Swapping residues in a nanobody against a CENP-V/GFA protein

The target was a CENP-V/GFA domain-containing protein from Burkholderiales.

Target sequence: MKPLLAGGCLCGAVHYSVKDEFIYALNCHCSNCRRATGSAFKPFAGIERDKLCITQGKDNLLIFGDERASHDVHCKTCGSLMFSVVRHGEFVHVTLGTLTDTPTIRPTAHIFVGSKAAWHAITDQLPQHEEFD

Starting nanobody, numbered sequentially rather than by an antibody scheme: QWQLVESGGGLVQAGGSLRLSCTASGFTRPPSIMGWYRQTAGNEREWVALIFFSGGAYYADSVKGRFTISRDNAKNTVYLQMNSLKPEDTAVYYCTAVIASDGSIDEYQYWGQGTPVTVSS

In silico complex, binder last:
Amino acid sequence: MKPLLAGGCLCGAVHYSVKDEFIYALNCHCSNCRRATGSAFKPFAGIERDKLCITQGKDNLLIFGDERASHDVHCKTCGSLMFSVVRHGEFVHVTLGTLTDTPTIRPTAHIFVGSKAAWHAITDQLPQHEEFD
Amino acid sequence: QWQLVESGGGLVQAGGSLRLSCTASGFTRPPSIMGWYRQTAGNEREWVALIFFSGGAYYADSVKGRFTISRDNAKNTVYLQMNSLKPEDTAVYYCTAVIASDGSIDEYQYWGQGTPVTVSS
Repeated sequence: MKPLLAGGCLCGAVHYSVKDEFIYALNCHCSNCRRATGSAFKPFAGIERDKLCITQGKDNLLIFGDERASHDVHCKTCGSLMFSVVRHGEFVHVTLGTLTDTPTIRPTAHIFVGSKAAWHAITDQLPQHEEFD
Repeated sequence: QWQLVESGGGLVQAGGSLRLSCTASGFTRPPSIMGWYRQTAGNEREWVALIFFSGGAYYADSVKGRFTISRDNAKNTVYLQMNSLKPEDTAVYYCTAVIASDGSIDEYQYWGQGTPVTVSS
């Protein structure tokens, strides 16, 4: 049986589960990701949408963006950015910091480093791409 | 006026091979991701393989080890080498391209018209 990973928002109103079957993981330094998270970058992992399930608080979501394009899913109460829906709903990008269980995947690259925060230094040896990899 | 032009579909016996091609033209920048989806009659379109501009290739579980995606960035062309074909692989295969810019919110996905693949038993 493939393990399910648990995740959720800061305040505990929203819980989700996701299979430990992520396809890719990246550190995104784009300006939107920095502002959406309030952080130097957004570490995220991509997986098929049907492998993620909201297990609690489905009525406590705040959606930001155009549902016909990609959009972000936040907790309405505390604002945690838990995941983004992309590619017409076929995939989600899970914000890794909202997982409470540790996934097996690790980020393999930094993307959009042309928008990297000037106050942050990348110190690992991962490849760095100016735009989406 | 962008285009995604697929080729290489057809009829093949189970256990055989096909190679699909898709050439992207008319985009204002090279697609960040190219790849293949497929659709059987009466079902939703499903993901098959994706390849990032840098060459990172990813596969659906149902095709891992049998299909290989590759990309020639100088030609803006993506290829899908399909080996050990099964009747379950019968579908219309659609090329896709994704243009992403500074953030996930600005991601746009484009589709080719599809190329039929039939695998006979």

All structures and binding effects here were computed, and none were measured.

Round 1 tried G103R in the binder's CDR3, where glycine brushed the target's C30, N32 and F112. With this swap, predicted affinity fell. Arginine only grazed N32, suggesting that it added bulk and cost flexibility for little return. The starting design remained the parent, the best design so far.

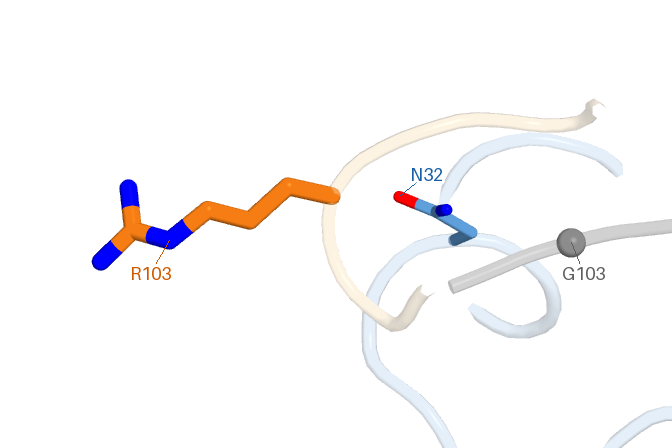
G103R near target N32, with the old binder laid onto the new pose, the old residue in gray, the new in orange and the target in blue. Here and below, any dashes link polar atoms that lie close in one sampled model; some don't hold up in repeat predictions, and the text doesn't count them.

Round 2 paired S32K in CDR1 with F52L in CDR2. The serine had rested on target F132, and the phenylalanine on Y24, F132 and D133. The pair was predicted to be highly detrimental to binding. No reliable docked structure emerged, so neither swap could be singled out.

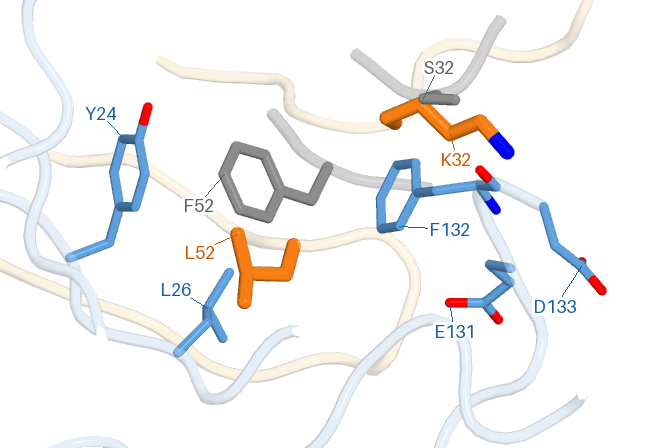
S32K and F52L with target Y24, L26, F132 and D133.

Round 3 made two CDR3 swaps, I105R and Q109Y. Isoleucine had touched target F64 and hydrogen-bonded to S70 through its backbone, while glutamine lay against target R87. Adding both was expected to tighten binding, and this became the parent. R105 lay along the target's F64, H71 and D72, with a hydrogen bond to the F64 backbone and a salt bridge to D72. Y109 covered target R87 and H88 and hydrogen-bonded to E90. Both offered broad contact plus a polar partner for an acidic residue, so either could have driven the gain.

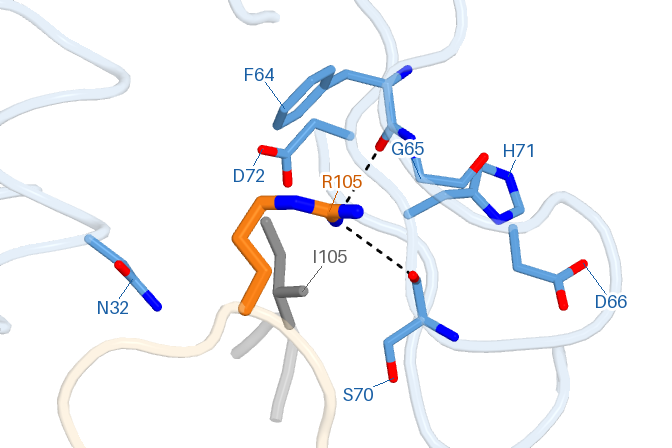
I105R with target F64, S70, H71 and D72.

Round 4 tested E107F in CDR3, where glutamate leaned on target V86. The swap shifted predicted binding very unfavorably. The complex could not be modelled with confidence. Perhaps a rigid, uncharged ring was a poor fit near the target's positive R87.

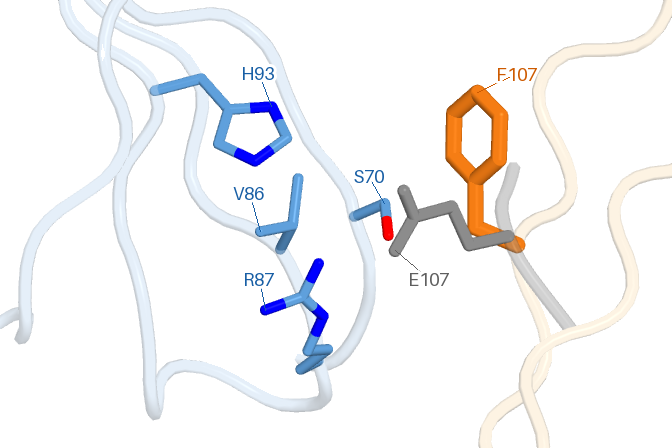
E107F laid onto the parent's pose, with target S70, V86, R87 and H93.

Round 5 introduced L50F in CDR2, where leucine only skimmed target Y24 and R87. Modelled complex formation seemed about the same, and the parent stayed. Phenylalanine settled against target Y24 and F91, and contacts appeared elsewhere too, but the extra contact brought no clear benefit.

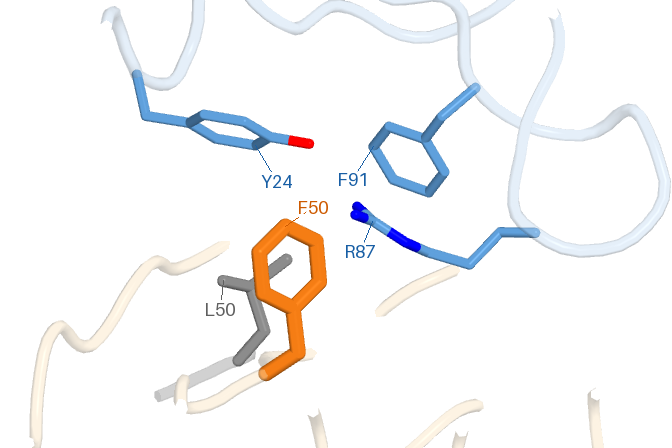
L50F with target Y24, R87 and F91.

Round 6 tried A100I in CDR3, where alanine lightly touched target F112 and F132. With isoleucine in place, computed affinity was lower. It pressed against both rings, so the local contacts did not explain the loss. Elsewhere, binder D61 came near the like-charged target E21, a possible cost.

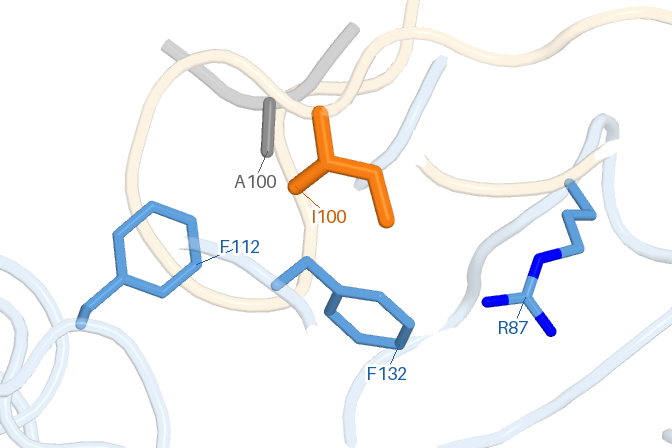
A100I with target R87, F112 and F132.

Round 7 combined F52G in CDR2 with S104G in CDR3. Phenylalanine had sat against target Y24 and L26, while serine grazed N32. The pair was likely very harmful to predicted binding, and no dependable pose was found. Removing a ring from a hydrophobic patch was one plausible cause, and loosening two loops was another.

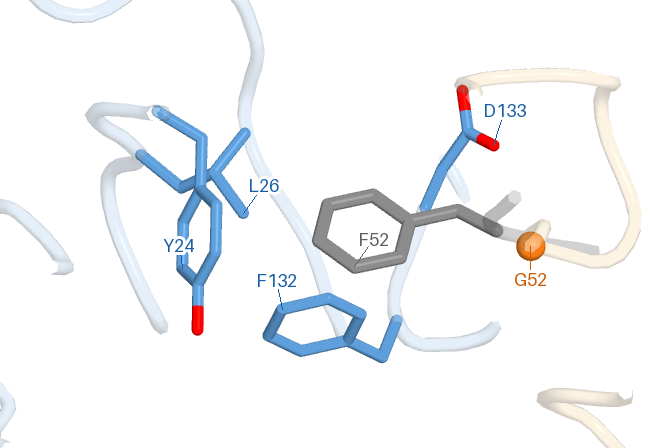
F52G with target Y24, L26, F132 and D133.

Round 8 made Y58W in CDR2, where tyrosine lay on target I23 and Y24. Adding it was expected to make binding much weaker. The binder could no longer be placed reliably, hinting that the larger ring did not fit where tyrosine had.

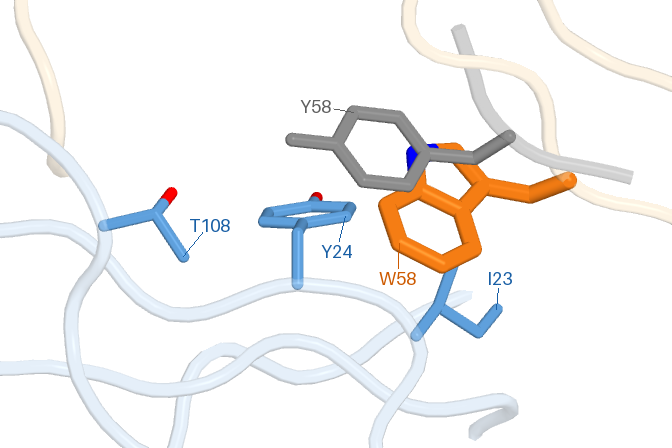
Y58W with target I23, Y24 and T108.

Round 9 joined S104D and R105L in CDR3. Serine had barely reached target N32, while arginine engaged F64, H71 and D72. Together the swaps left predicted binding about where it was, and neither was kept. L105 retained those neighbors but lost the salt bridge. D104 formed one with target K42, hydrogen-bonded to S70 and H93, and touched S84 and V86. Gains at one position may have offset losses at the other.

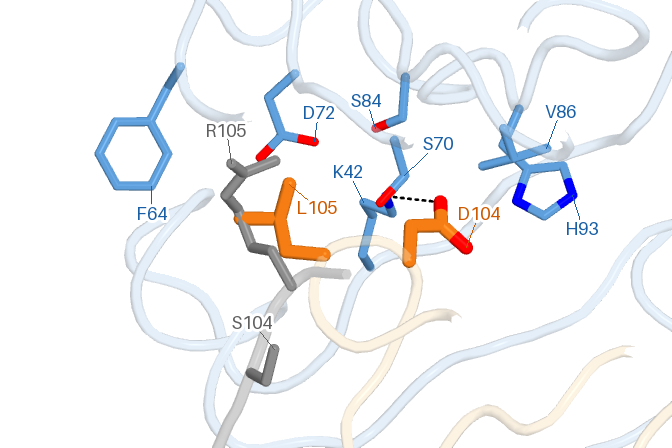
S104D and R105L with target K42, F64, D72 and H93.

Round 10 tested S54T in CDR2, where serine rested on target H129. In the model, this seemed to disfavor complex formation. Threonine instead touched and hydrogen-bonded to target D133, while binder E107 lost its contact with target V86. The added methyl group may have nudged the wider fit.

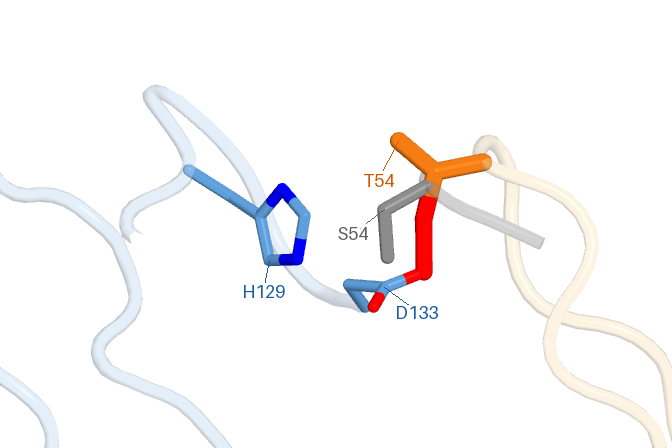
S54T with target H129 and D133.

Round 11 brought F53V and Y58V into CDR2. Phenylalanine had just brushed target D133, and tyrosine covered I23 and Y24. With both swaps, predicted affinity was far lower. The binder shifted position, with V53 making no lasting contact and V58 reaching only target I23. Losing the tyrosine's contact with Y24 was a plausible contributor, though the swaps were not separated.

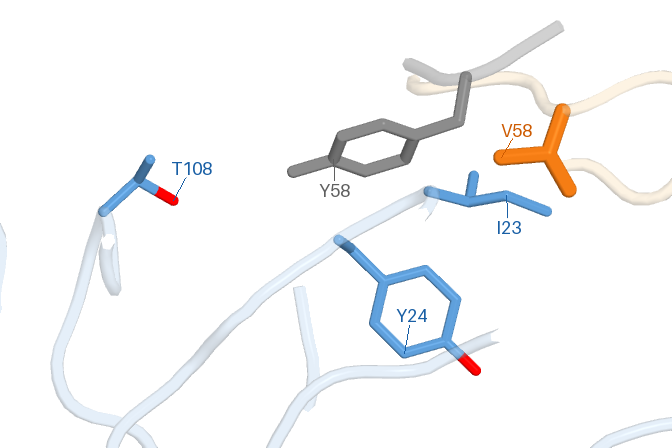
Y58V with target I23, Y24 and T108.

Round 12 tried G56K in CDR2, where glycine had no consistent contact with the target. The swap was predicted to benefit binding and was carried into the parent. Lysine reached target D133 and formed a salt bridge. A long, positive side chain probably suited this acidic end of the target chain.

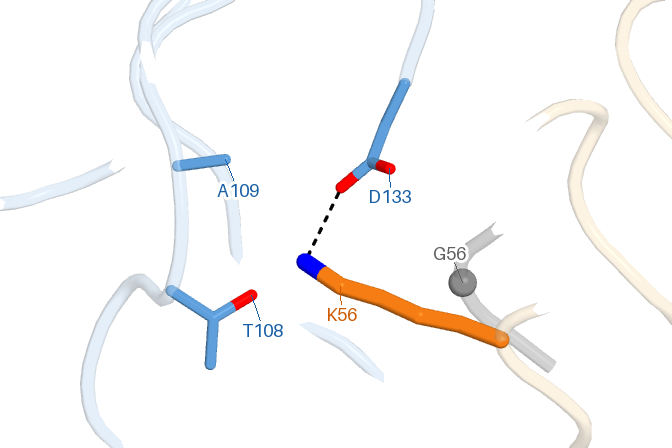
G56K with target T108, A109 and D133.

Round 13 combined K56S in CDR2 with R105L in CDR3, replacing the salt-bridge partners of target D133 and D72, respectively. Adding the pair was expected to weaken binding. Neither new residue held a steady contact, consistent with at least one of those charge pairs mattering. Unlike in round 9, leucine had no D104 beside it that might compensate.

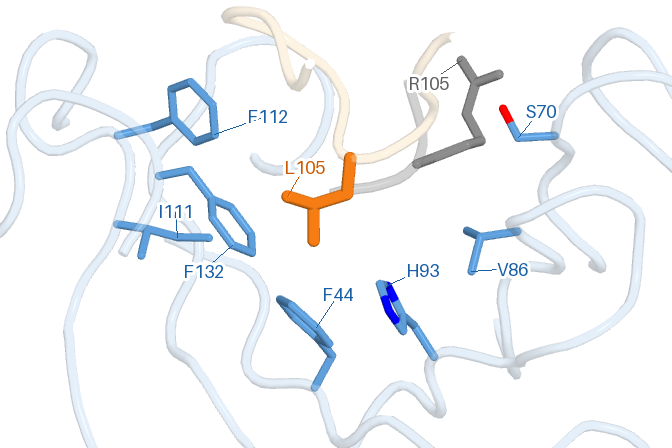
R105L with target F44, S70, V86 and H93.

Round 14 introduced S101Y in CDR3, where serine skimmed target F112. It shifted computed binding favorably and joined the parent. Tyrosine also only skimmed F112, so its own contacts did not explain the gain. Nearby, binder D102 gained contact with target C30 and N32, and the backbone of binder G103 hydrogen-bonded to target H93. The loop may have settled better, although binder E107 lost a salt bridge to target R87.

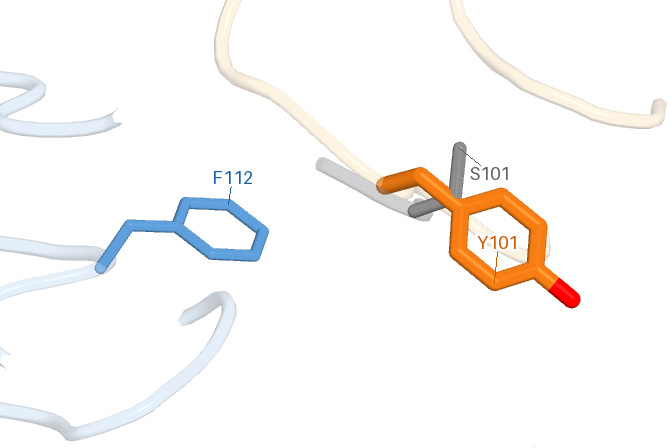
S101Y with target F112.

Round 15 paired L50F and S54R in CDR2. Leucine had touched target F91, and serine held D133 through both backbone and side-chain hydrogen bonds. The pair seemed to hinder modelled complex formation. F50 spread over target I23, Y24 and F91. R54 bonded to target H129 and the backbones of F132 and D133, but the side-chain bond to D133 vanished, as did binder F53's backbone bond there. Since L50F alone had been neutral in an earlier parent, S54R was the likelier cause.

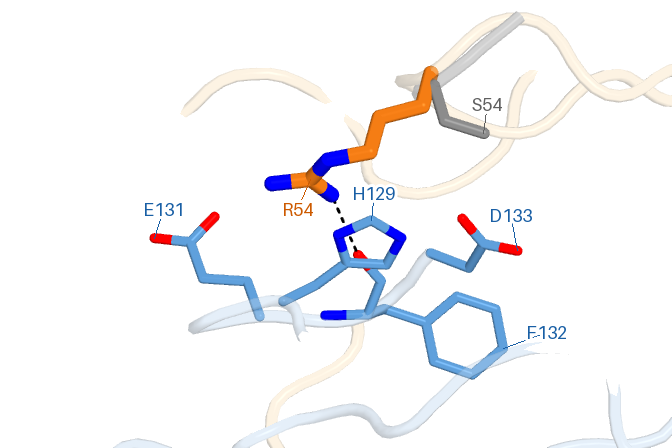
S54R with target H129, E131, F132 and D133.

Round 16 tested K56S in CDR2 with Y109N in CDR3. Lysine had paired with target D133, while tyrosine spanned R87, H88 and E90. Once both were replaced, predicted affinity dropped. S56 hardly reached D133, and N109 kept R87 and H88 but missed E90. The binder's framework residues Y37 and R45 also lost their bonds to E90. A looser hold on either acidic site could have been responsible.

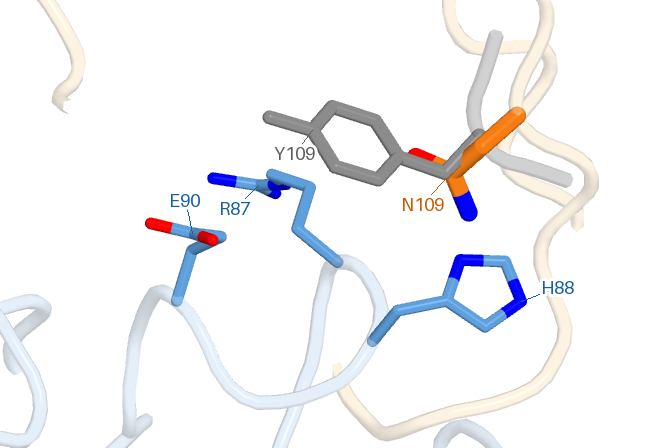
Y109N with target R87, H88 and E90.

Round 17 combined G103R and S104D in CDR3. Glycine's backbone had hydrogen-bonded to target K42 and H93, and serine to D72 and S84. Adding both was expected to weaken binding greatly. R103 bonded to target N32 and D104 formed a salt bridge with target K42, but the earlier hydrogen bonds disappeared, and binder D102 no longer rested on target C30 and N32. Taken with round 1, this suggested that arginine disturbed a turn suited to glycine, though S104D may have contributed.

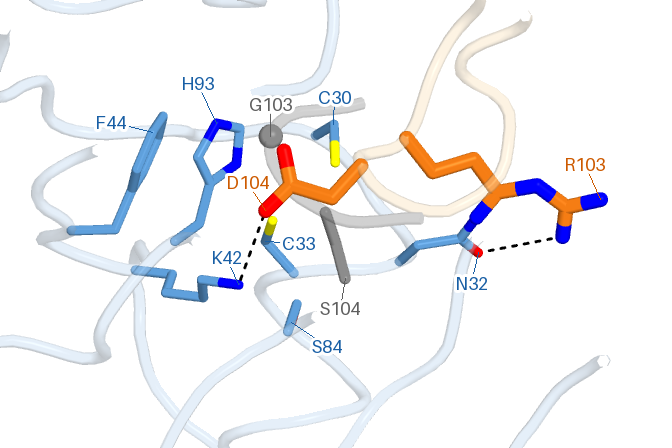
G103R and S104D with target C30, N32, K42, S84 and H93.

The best design was the one from round 14, carrying G56K, S101Y, I105R and Q109Y. It was predicted to bind far better than the start, with a confidently modelled interface.

Final sequence: QWQLVESGGGLVQAGGSLRLSCTASGFTRPPSIMGWYRQTAGNEREWVALIFFSGKAYYADSVKGRFTISRDNAKNTVYLQMNSLKPEDTAVYYCTAVIAYDGSRDEYYYWGQGTPVTVSS

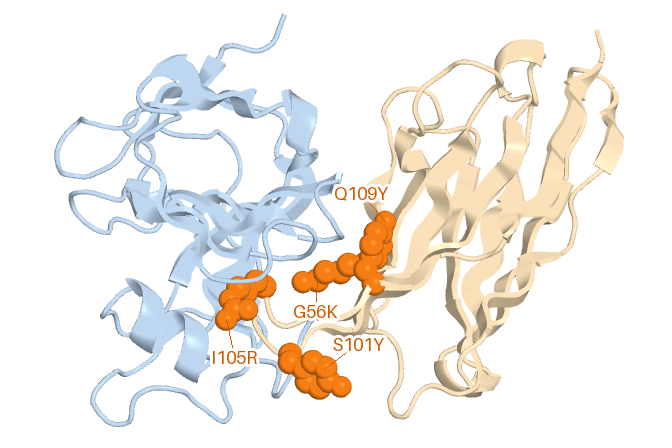
The final complex, with the target in pale blue, the binder in pale orange and the changed side chains as orange spheres.

Overall, the predictions favored a binder that supplied partners for the target's acidic residues: positive K56 for target D133, positive R105 for target D72, and Y109, alongside framework Y37 and R45, for target E90. R105 and Y109 arrived together, so their shares of the gain remained uncertain. Aromatic residues carried much of the hydrophobic contact, with binder F52 on target Y24, L26 and F132, binder Y58 on target I23 and Y24, and binder W47 on target I23 and F91. Tyrosine was also favored at binder position 101, perhaps through loop shape.

Elsewhere in the binder, the predictions favored keeping S54, A100 and G103 small and retaining E107 over a phenylalanine. They argued against adding bulk at those small positions, replacing Y58 with tryptophan, and combinations that shrank F52 or Y58 or stripped the acidic sites of their partners without compensation.